Editing a nanobody against a secretion system sorting domain protein

The target is a secretion system C-terminal sorting domain-containing protein from the FCB group.

Target sequence: MCGGENTNATNDYLDGNSSDLFTLKNNYPNPFNPTTTISFSLTAKDAKDAKITIYNLKGQKIKTFSNLQINKSPNQQIIWNGTDENNQPVSSGIYFYKLEAGNKSSQTRKMLLLK

Starting nanobody, numbered sequentially along the chain: QVQLQESGGGLVQAGGSLRLSCKASGIILSRLTNTWYRQAPGKERELVALISPAGIIFTVDSVKGRFTISRDNVQNTVYLEMNNLKPEDTAVYYCNALDMRRRVEYWGQGTQVTVSS

Predicted structure:
């Protein structure tokens, strides 16, 4: 029996069964206040230039996560605490995030910060 | 009951144009965040464009300058004007409405867009 099983595990099982190692997943929790986890997968090749950028509704960059640490684990994560580059809290609202590495780009995903 | 009904999809040659419509009933779109998503075969659904209640528009880089989201509040309809279409735009396009206060999303059934080379 796997420890830590919870009632939301079914959402993980509905993810596409993709072998693509350049992926960006939905944040969890969503909505969040003020902290959410963004999961992704990268190869070591892609990781050198990889970044995750958070944008506000107007398309302005709020925060960039660079130097993403690539362990051998497929479950790489960053944690966003709802702050901008100056560590100042941002307002409630819709935010977007995207993973980029070299000439590769993930889809842009939407997340909802509700304080 | 809430319904979102997409229309306007079809087959078009590369370089062509389509206008998608999403008519809502049971909700007032101008009070909600309205989003177009698309899903190509074998790929995850992805965000394309969004319009907020205040009329602020966000469009993803891959379609910026080619696609325009708009809303007609009298008709309770959101549009996606798609110009200079490319084969990579081939997908099922979904209309979405988000009620941020109630934390509820509504989805349409989708409309197929196929762009031939």
């Amino acid at each position: 029996m796997c420890g830590g099983e919870n009632t939301n595990a079914t959402n993980d099982y509905l993810d596409g069964n993709s072998s693509d190692l350049f992926t960006l997943k939905n944040n969890y929790p969503n909505p969040f206040n003020p902290t959410t986890t963004i999961s992704f997968s990268l190869t070591a090749k892609d990781a050198k230039d990889a970044k995750i950028t958070i944008y506000n509704l107007k398309g302005q960059k709020i925060k960039t996560f660079s130097n993403l640490q690539i362990n051998k684990s497929p479950n790489q994560q960053i944690i966003w605490n709802g702050t901008d580059e100056n560590n100042q809290p941002v307002s409630s609202g819709i935010y977007f995030y995207k993973l980029e590495a070299g000439n590769k780009s993930s889809q842009t995903r939407k997340m909802l910060l509700l304080k | 009951q809430v319904q979102l009904q997409e229309s306007g999809g079809g087959l078009v040659q590369a370089g062509g144009s389509l206008r998608l419509s999403c008519k809502a009933s049971g909700i007032i779109l101008s009070r909600l965040t309205n989003t177009w998503y698309r899903q190509a075969p074998g790929k995850e659904r992805e965000l394309v464009a969004l319009i907020s209640p205040a009329g602020i528009i966000f469009t993803v880089d891959s379609v910026k300058g080619r696609f325009t989201i708009s809303r007609d509040n009298v008709q309770n309809t959101v549009y996606l004007e798609m110009n200079n279409l490319k084969p990579e735009d081939t997908a099922v396009y979904y209309c979405n409405a988000l009620d941020m206060r109630r934390r509820v999303e509504y989805w349409g059934q989708g409309t197929q867009v196929t762009v031939s080379s």

All structures and binding effects here come from computer modelling, not from measurement.

1. Problem: What happens when the starting nanobody takes S to T at position 52 and F to M at position 58, both in CDR2? Solution: Predicted binding is greatly reduced. The binder's S52 only grazes target L57, while F58 rests against target G59, F96 and T108. The variant has no reliable pose, so its contacts are unknown. Losing the aromatic ring is a plausible cause, but this pair cannot separate the edits.

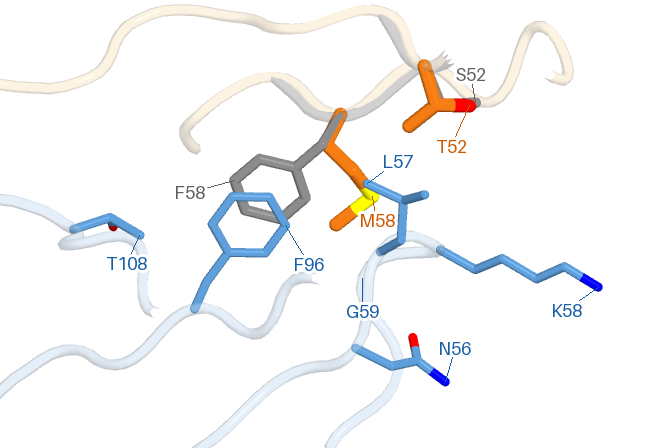
S to T at 52 and F to M at 58, overlaid on the earlier pose near target L57, G59, F96 and T108, with old side chains gray, new ones orange and target residues blue. Only one of the repeated predictions is pictured each time, with dashes for its possible hydrogen bonds; the description keeps to bonds found in a majority of the models.

2. Problem: How does the binder fare with T to V at position 33 in CDR1 and M to I at position 100 in CDR3? Solution: Predicted binding is essentially unchanged, and the start remains the running best. V33 meets target I94 as threonine does. Branched I100 keeps target L112 but trades G93 and I94 for L114, and binder E105 loses its salt bridge to target K110. Gains and losses may cancel.

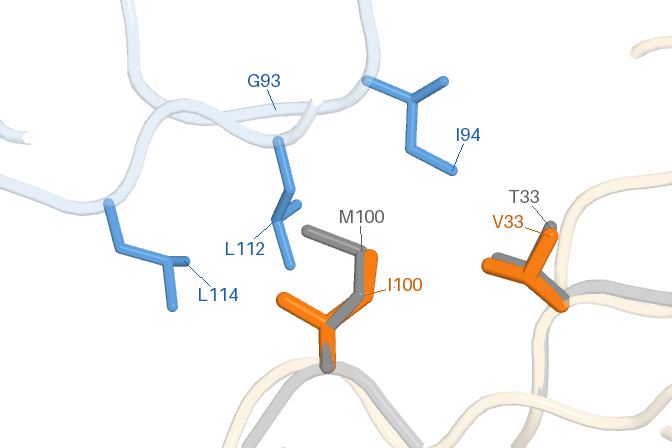
T to V at 33 and M to I at 100, with target G93, I94, L112 and L114.

3. Problem: What follows from I to T at position 57 in CDR2 together with R to Y at position 103 in CDR3? Solution: The modelled interface deteriorates sharply. In the running best, I57 hardly reaches target L57, whereas R103 lies against target P31 and L114. No dependable pose emerges for the variant, though the more engaged arginine is the likelier loss.

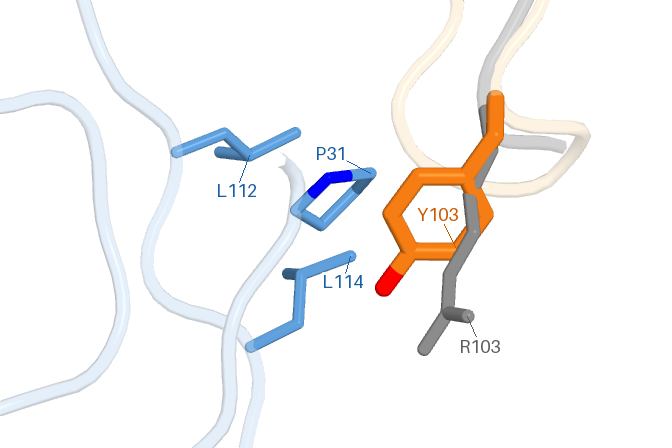
R to Y at 103, overlaid on the earlier pose near target P31, L112 and L114.

4. Problem: And what does R to Y at position 103 do alone? Solution: This design is expected to be a much weaker binder, so the one edit is enough to account for the previous result. Its pose is again uncertain. A rigid, neutral ring probably cannot replace the long, flexible, charged arginine beside target P31 and L114.

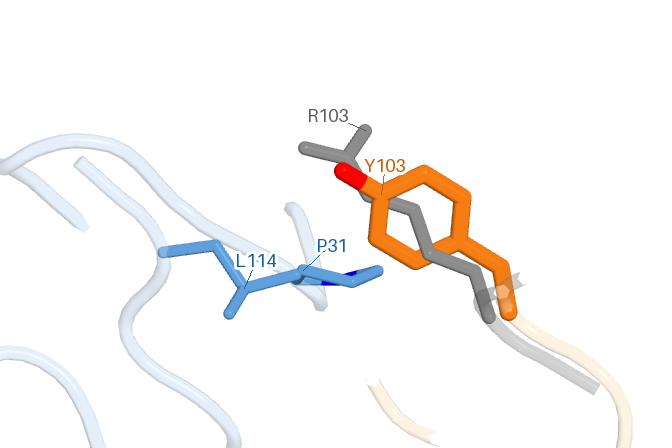
R to Y at 103, overlaid on the earlier pose beside target P31 and L114.

5. Problem: What is the effect of F to Y at position 58 with L to N at position 98 in CDR3? Solution: Predicted affinity decreases steeply, and no trustworthy pose remains. Binder L98 only skims target I94, K110 and L112. Tyrosine adds a hydroxyl to the ring that sits against target G59, F96 and T108, where it may lack room or a partner, but either edit could be responsible.

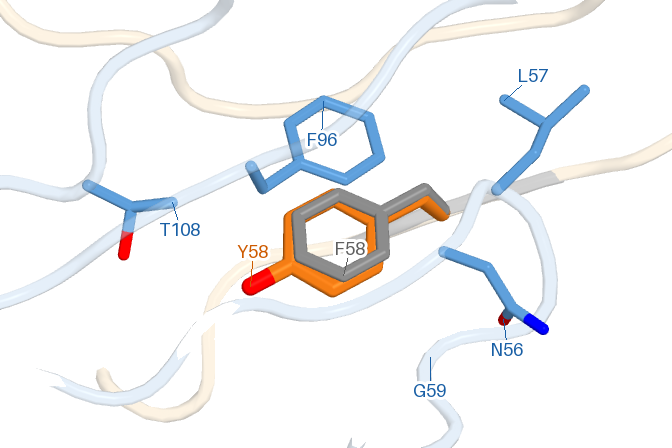
F to Y at 58, overlaid on the earlier pose near target G59, F96 and T108.

6. Problem: How do P to R at position 53 and I to E at position 56, both in CDR2, affect the binder? Solution: Predicted binding is improved, and this design becomes the running best. Position 53 makes no lasting target contact with either residue. I56 lies against target L57 and K58, which E56 only brushes; binder F58 also loses target G59, and binder M100 loses target G93. These contacts do not explain the gain. Glutamate may suit the positive charge of target K58, though no salt bridge appears.

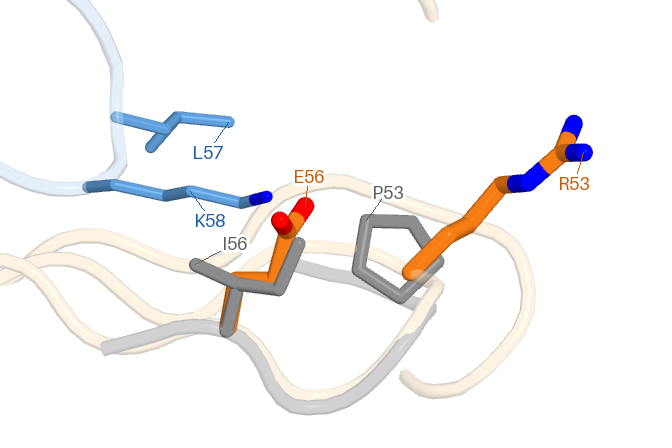
P to R at 53 and I to E at 56, with target L57 and K58.

7. Problem: With R53 and E56 carried forward, what does T to V at position 33 do by itself? Solution: Predicted affinity increases, so V33 joins the running best. Both side chains touch target I94. Valine has threonine's shape with a methyl in place of the hydroxyl, which probably suits this nonpolar neighbour better. In design 2, the edit at 100 or the different CDR2 may have hidden the benefit.

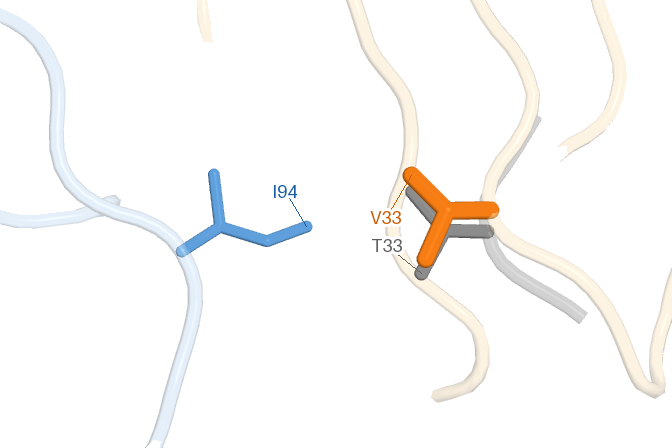
T to V at 33, beside target I94.

8. Problem: What comes of T to V at position 35 in CDR1 combined with F to Y at position 58? Solution: The modelled interface deteriorates badly, leaving no credible pose. In the running best, T35 is in light contact with target K110, and F58 now leans on target L57, F96 and T108. The edits remove a hydroxyl near a lysine and add one in a largely nonpolar patch, and either could be costly.

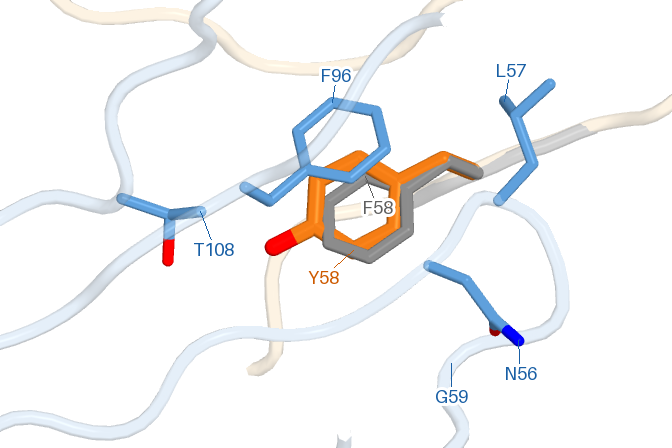
F to Y at 58, overlaid on the earlier pose near target L57, F96 and T108.

9. Problem: What if the binder takes I to W at position 57? Solution: A far weaker binder is expected. Tryptophan, like isoleucine, scarcely touches target L57, and binder T35 even gains a hydrogen bond to target K110. The contacts leave the drop unexplained; the bulky ring might disturb CDR2 itself.

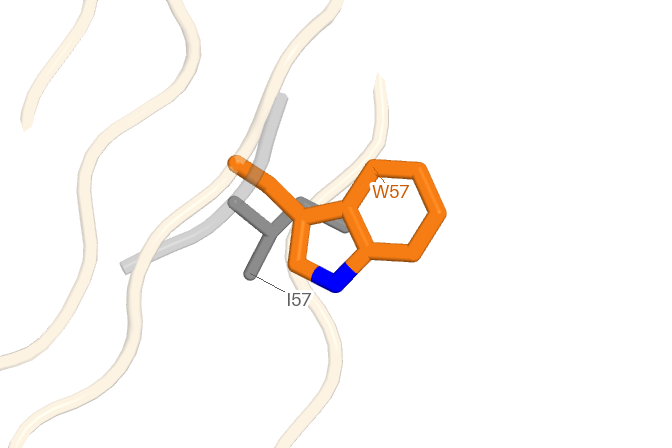
I to W at 57, with no target residue near enough to be drawn.

10. Problem: How does F to L at position 58 compare with the running best? Solution: Predicted binding is severely reduced, and the variant cannot be placed with confidence. Leucine is still hydrophobic, but it is smaller and not flat. Target L57, F96 and T108 therefore seem to need the shape of the phenyl ring as well as its nonpolar character.

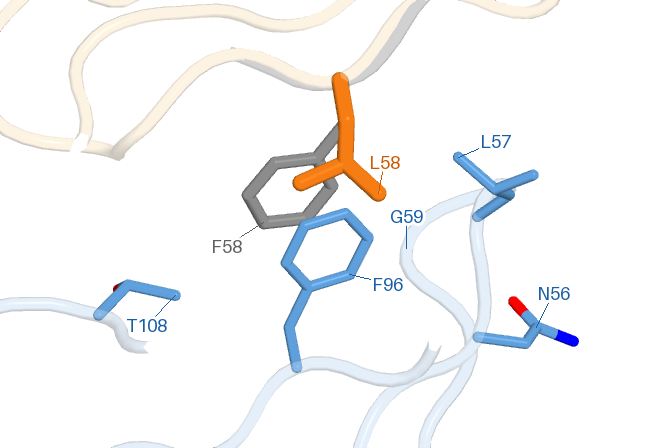
F to L at 58, overlaid on the earlier pose near target L57, F96 and T108.

11. Problem: What does E to L at position 56 bring? Solution: Predicted affinity decreases substantially. E56 grazes target L57 and K58, while leucine grazes only L57. Since glutamate also replaces a hydrophobic residue in design 6, the results suggest that a polar or negative side chain suits this spot near the target's lysine.

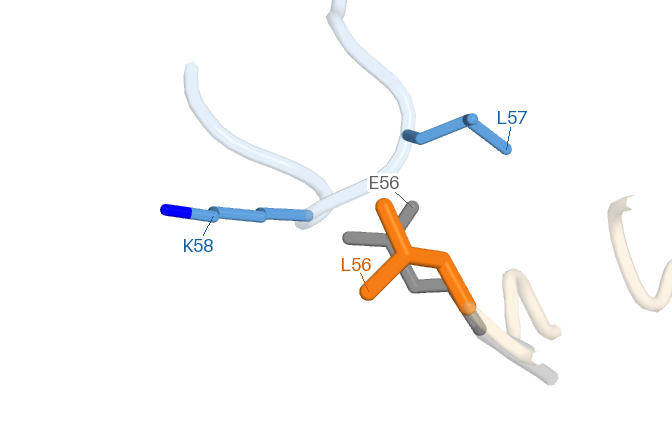
E to L at 56, with target L57 and K58.

12. Problem: What results from T to I at position 35? Solution: This design is expected to be a weaker binder. I35 presses on target K110 more fully than threonine does, and binder L98 settles against target L112. However, binder L47 loses target F96, and binder M100 loses target L112. The larger side chain may displace its neighbours, and it cannot hydrogen-bond to the lysine.

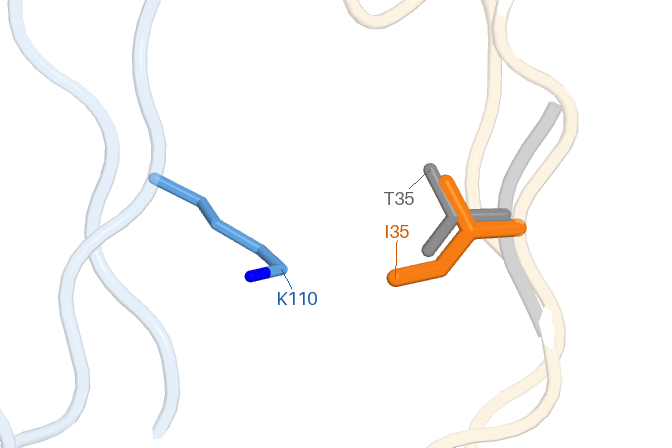
T to I at 35, beside target K110.

13. Problem: How does the binder respond to F to Y at position 58 plus R to I at position 103? Solution: Predicted binding is greatly reduced, with no reliable pose to inspect. The edits alter both the ring on target L57, F96 and T108 and the arginine on target P31. Each position has already proved sensitive alone, so both may contribute.

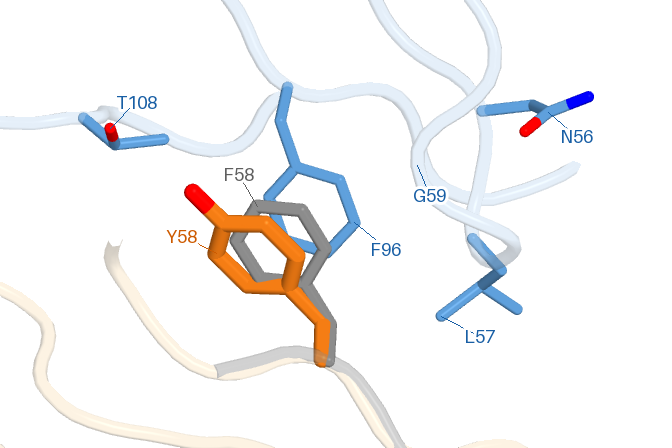
F to Y at 58, overlaid on the earlier pose near target L57, F96 and T108.

14. Problem: What about L to Y at position 50 in CDR2 along with F to Y at position 58? Solution: The modelled interface deteriorates drastically, and the pose is unresolved. Binder L50 covers target I94 and F96, and binder F58 shares F96. Larger, more polar side chains could crowd this hydrophobic patch, although neither edit is isolated.

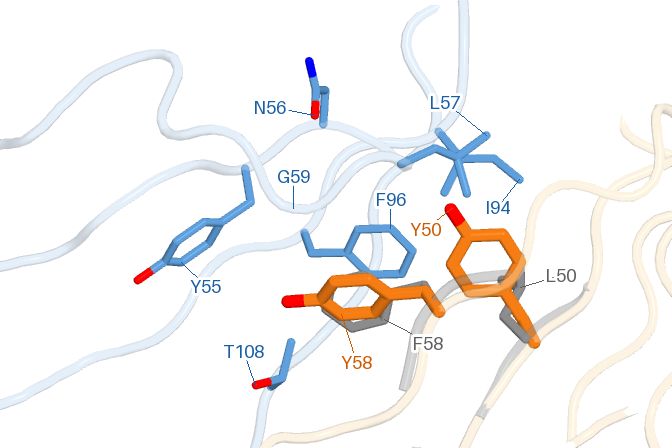
L to Y at 50 and F to Y at 58, overlaid on the earlier pose near target L57, I94, F96 and T108.

15. Problem: What is the outcome of V to T at position 33 with F to L at position 58? Solution: Predicted affinity decreases sharply, and no convincing pose is found. The first edit undoes the gain of design 7 beside target I94. The second removes the ring from target L57, F96 and T108, which alone causes a large loss in design 10.

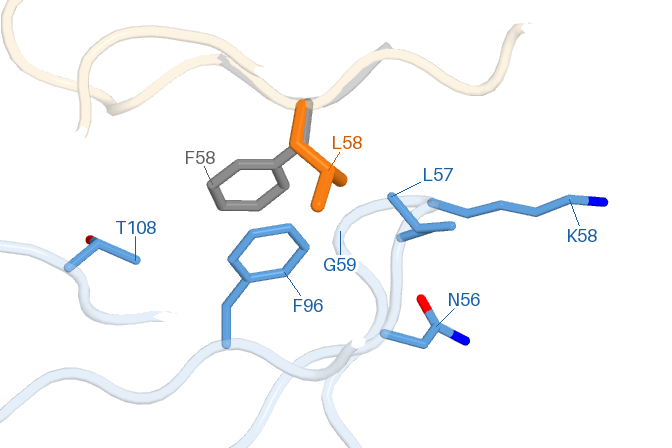
F to L at 58, overlaid on the earlier pose near target L57, F96 and T108.

16. Problem: How does L to M at position 50 fare? Solution: Predicted binding is reduced. Methionine keeps leucine's contacts with target I94 and F96 and also reaches target L57. The extra reach does not pay, perhaps because a flexible chain fills the space less snugly.

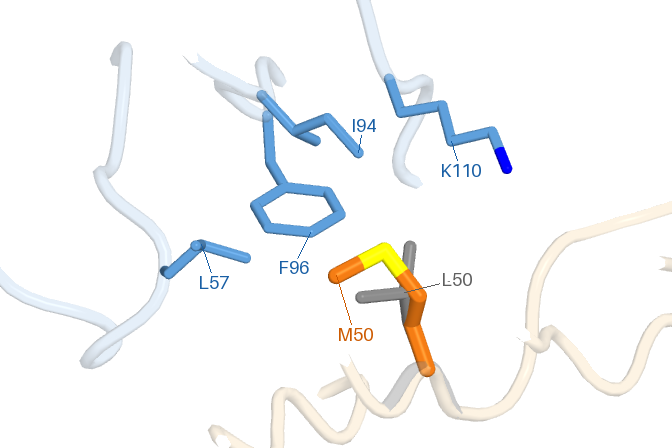
L to M at 50, with the old binder overlaid on the new pose, near target L57, I94 and F96.

17. Problem: And L to I at position 50? Solution: The variant is expected to be a much weaker binder and has no dependable pose. Isoleucine matches leucine in size but branches closer to the backbone. Together with the methionine result, this suggests that leucine's particular shape matters against target I94 and F96.

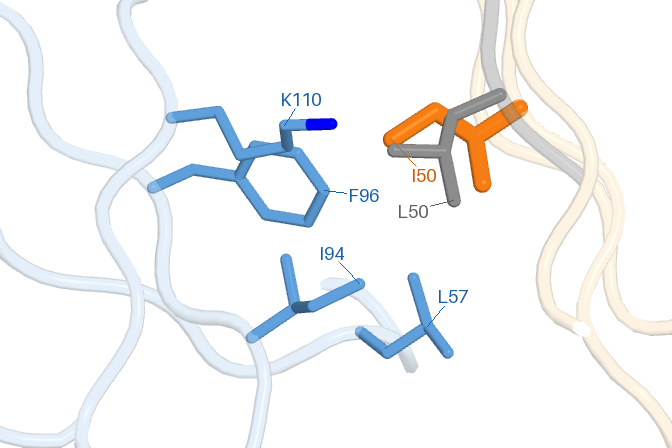
L to I at 50, with target L57, I94, F96 and K110.

18. Problem: What happens with I to T at position 57 and L to G at position 98? Solution: The modelled interface improves, and both edits enter the running best. T57 stays at the fringe of target L57, and G98 gives up leucine's faint contacts with target K110 and L112. Binder T35 gains a hydrogen bond to K110, and binder M100 spreads onto target K110 and M111, while binder E105 loses its salt bridge to K110. Glycine may make room for this rearrangement, but neither edit can be credited alone.

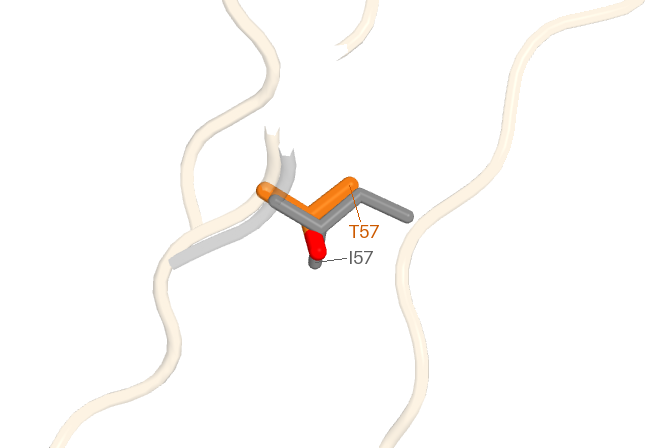
I to T at 57, with no target residue near enough to be drawn.

19. Problem: What does F to M at position 58 do on this background? Solution: Predicted binding is reduced by a wide margin, and the pose becomes uncertain. F58 contacts target L57, G59, F96 and T108, a surface that flexible methionine probably cannot cover as a flat ring does. The running best stands.

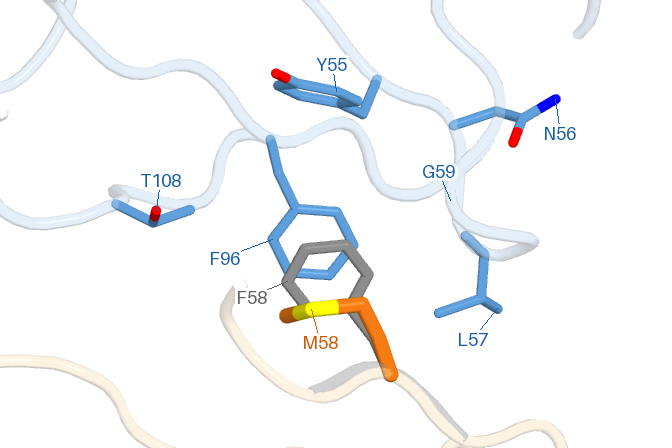
F to M at 58, overlaid on the earlier pose near target L57, G59, F96 and T108.

The overall best is design 18, which has a confidently modelled interface and is expected to be a much stronger binder than the start. It carries T to V at position 33, P to R at 53, I to E at 56, I to T at 57 and L to G at 98.

Final sequence: QVQLQESGGGLVQAGGSLRLSCKASGIILSRLVNTWYRQAPGKERELVALISRAGETFTVDSVKGRFTISRDNVQNTVYLEMNNLKPEDTAVYYCNAGDMRRRVEYWGQGTQVTVSS

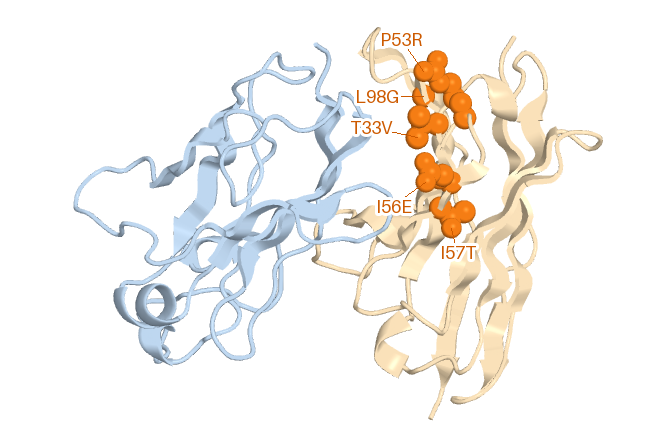
The final complex, with the target pale blue, the binder pale orange and side chains that differ from the start as orange spheres.

For this target, the predictions favor a closely fitted hydrophobic centre: binder F58 on target L57, G59, F96 and T108, binder L50 on target F96, and binder V33 on target I94. Binder M100 extends this over target I94, K110, M111 and L112.

Around that centre, they favor polar side chains. Binder T35 and Y37 hydrogen-bond to target K110, and binder R103 lies on target P31 and hydrogen-bonds to the backbone of N30. Framework E44 and D61, never edited here, form salt bridges with target R109 and K98. Glutamate is preferred to leucine at binder position 56, near target L57 and K58. R53, T57 and G98 belong to the best design, but their separate contributions are unknown.

The predictions argue against replacing the binder's F58 or L50, even with similar residues, and against tyrosine at 103, tryptophan at 57 and isoleucine at 35. Added contacts alone do not ensure better predicted binding; shape and polarity appear to matter more.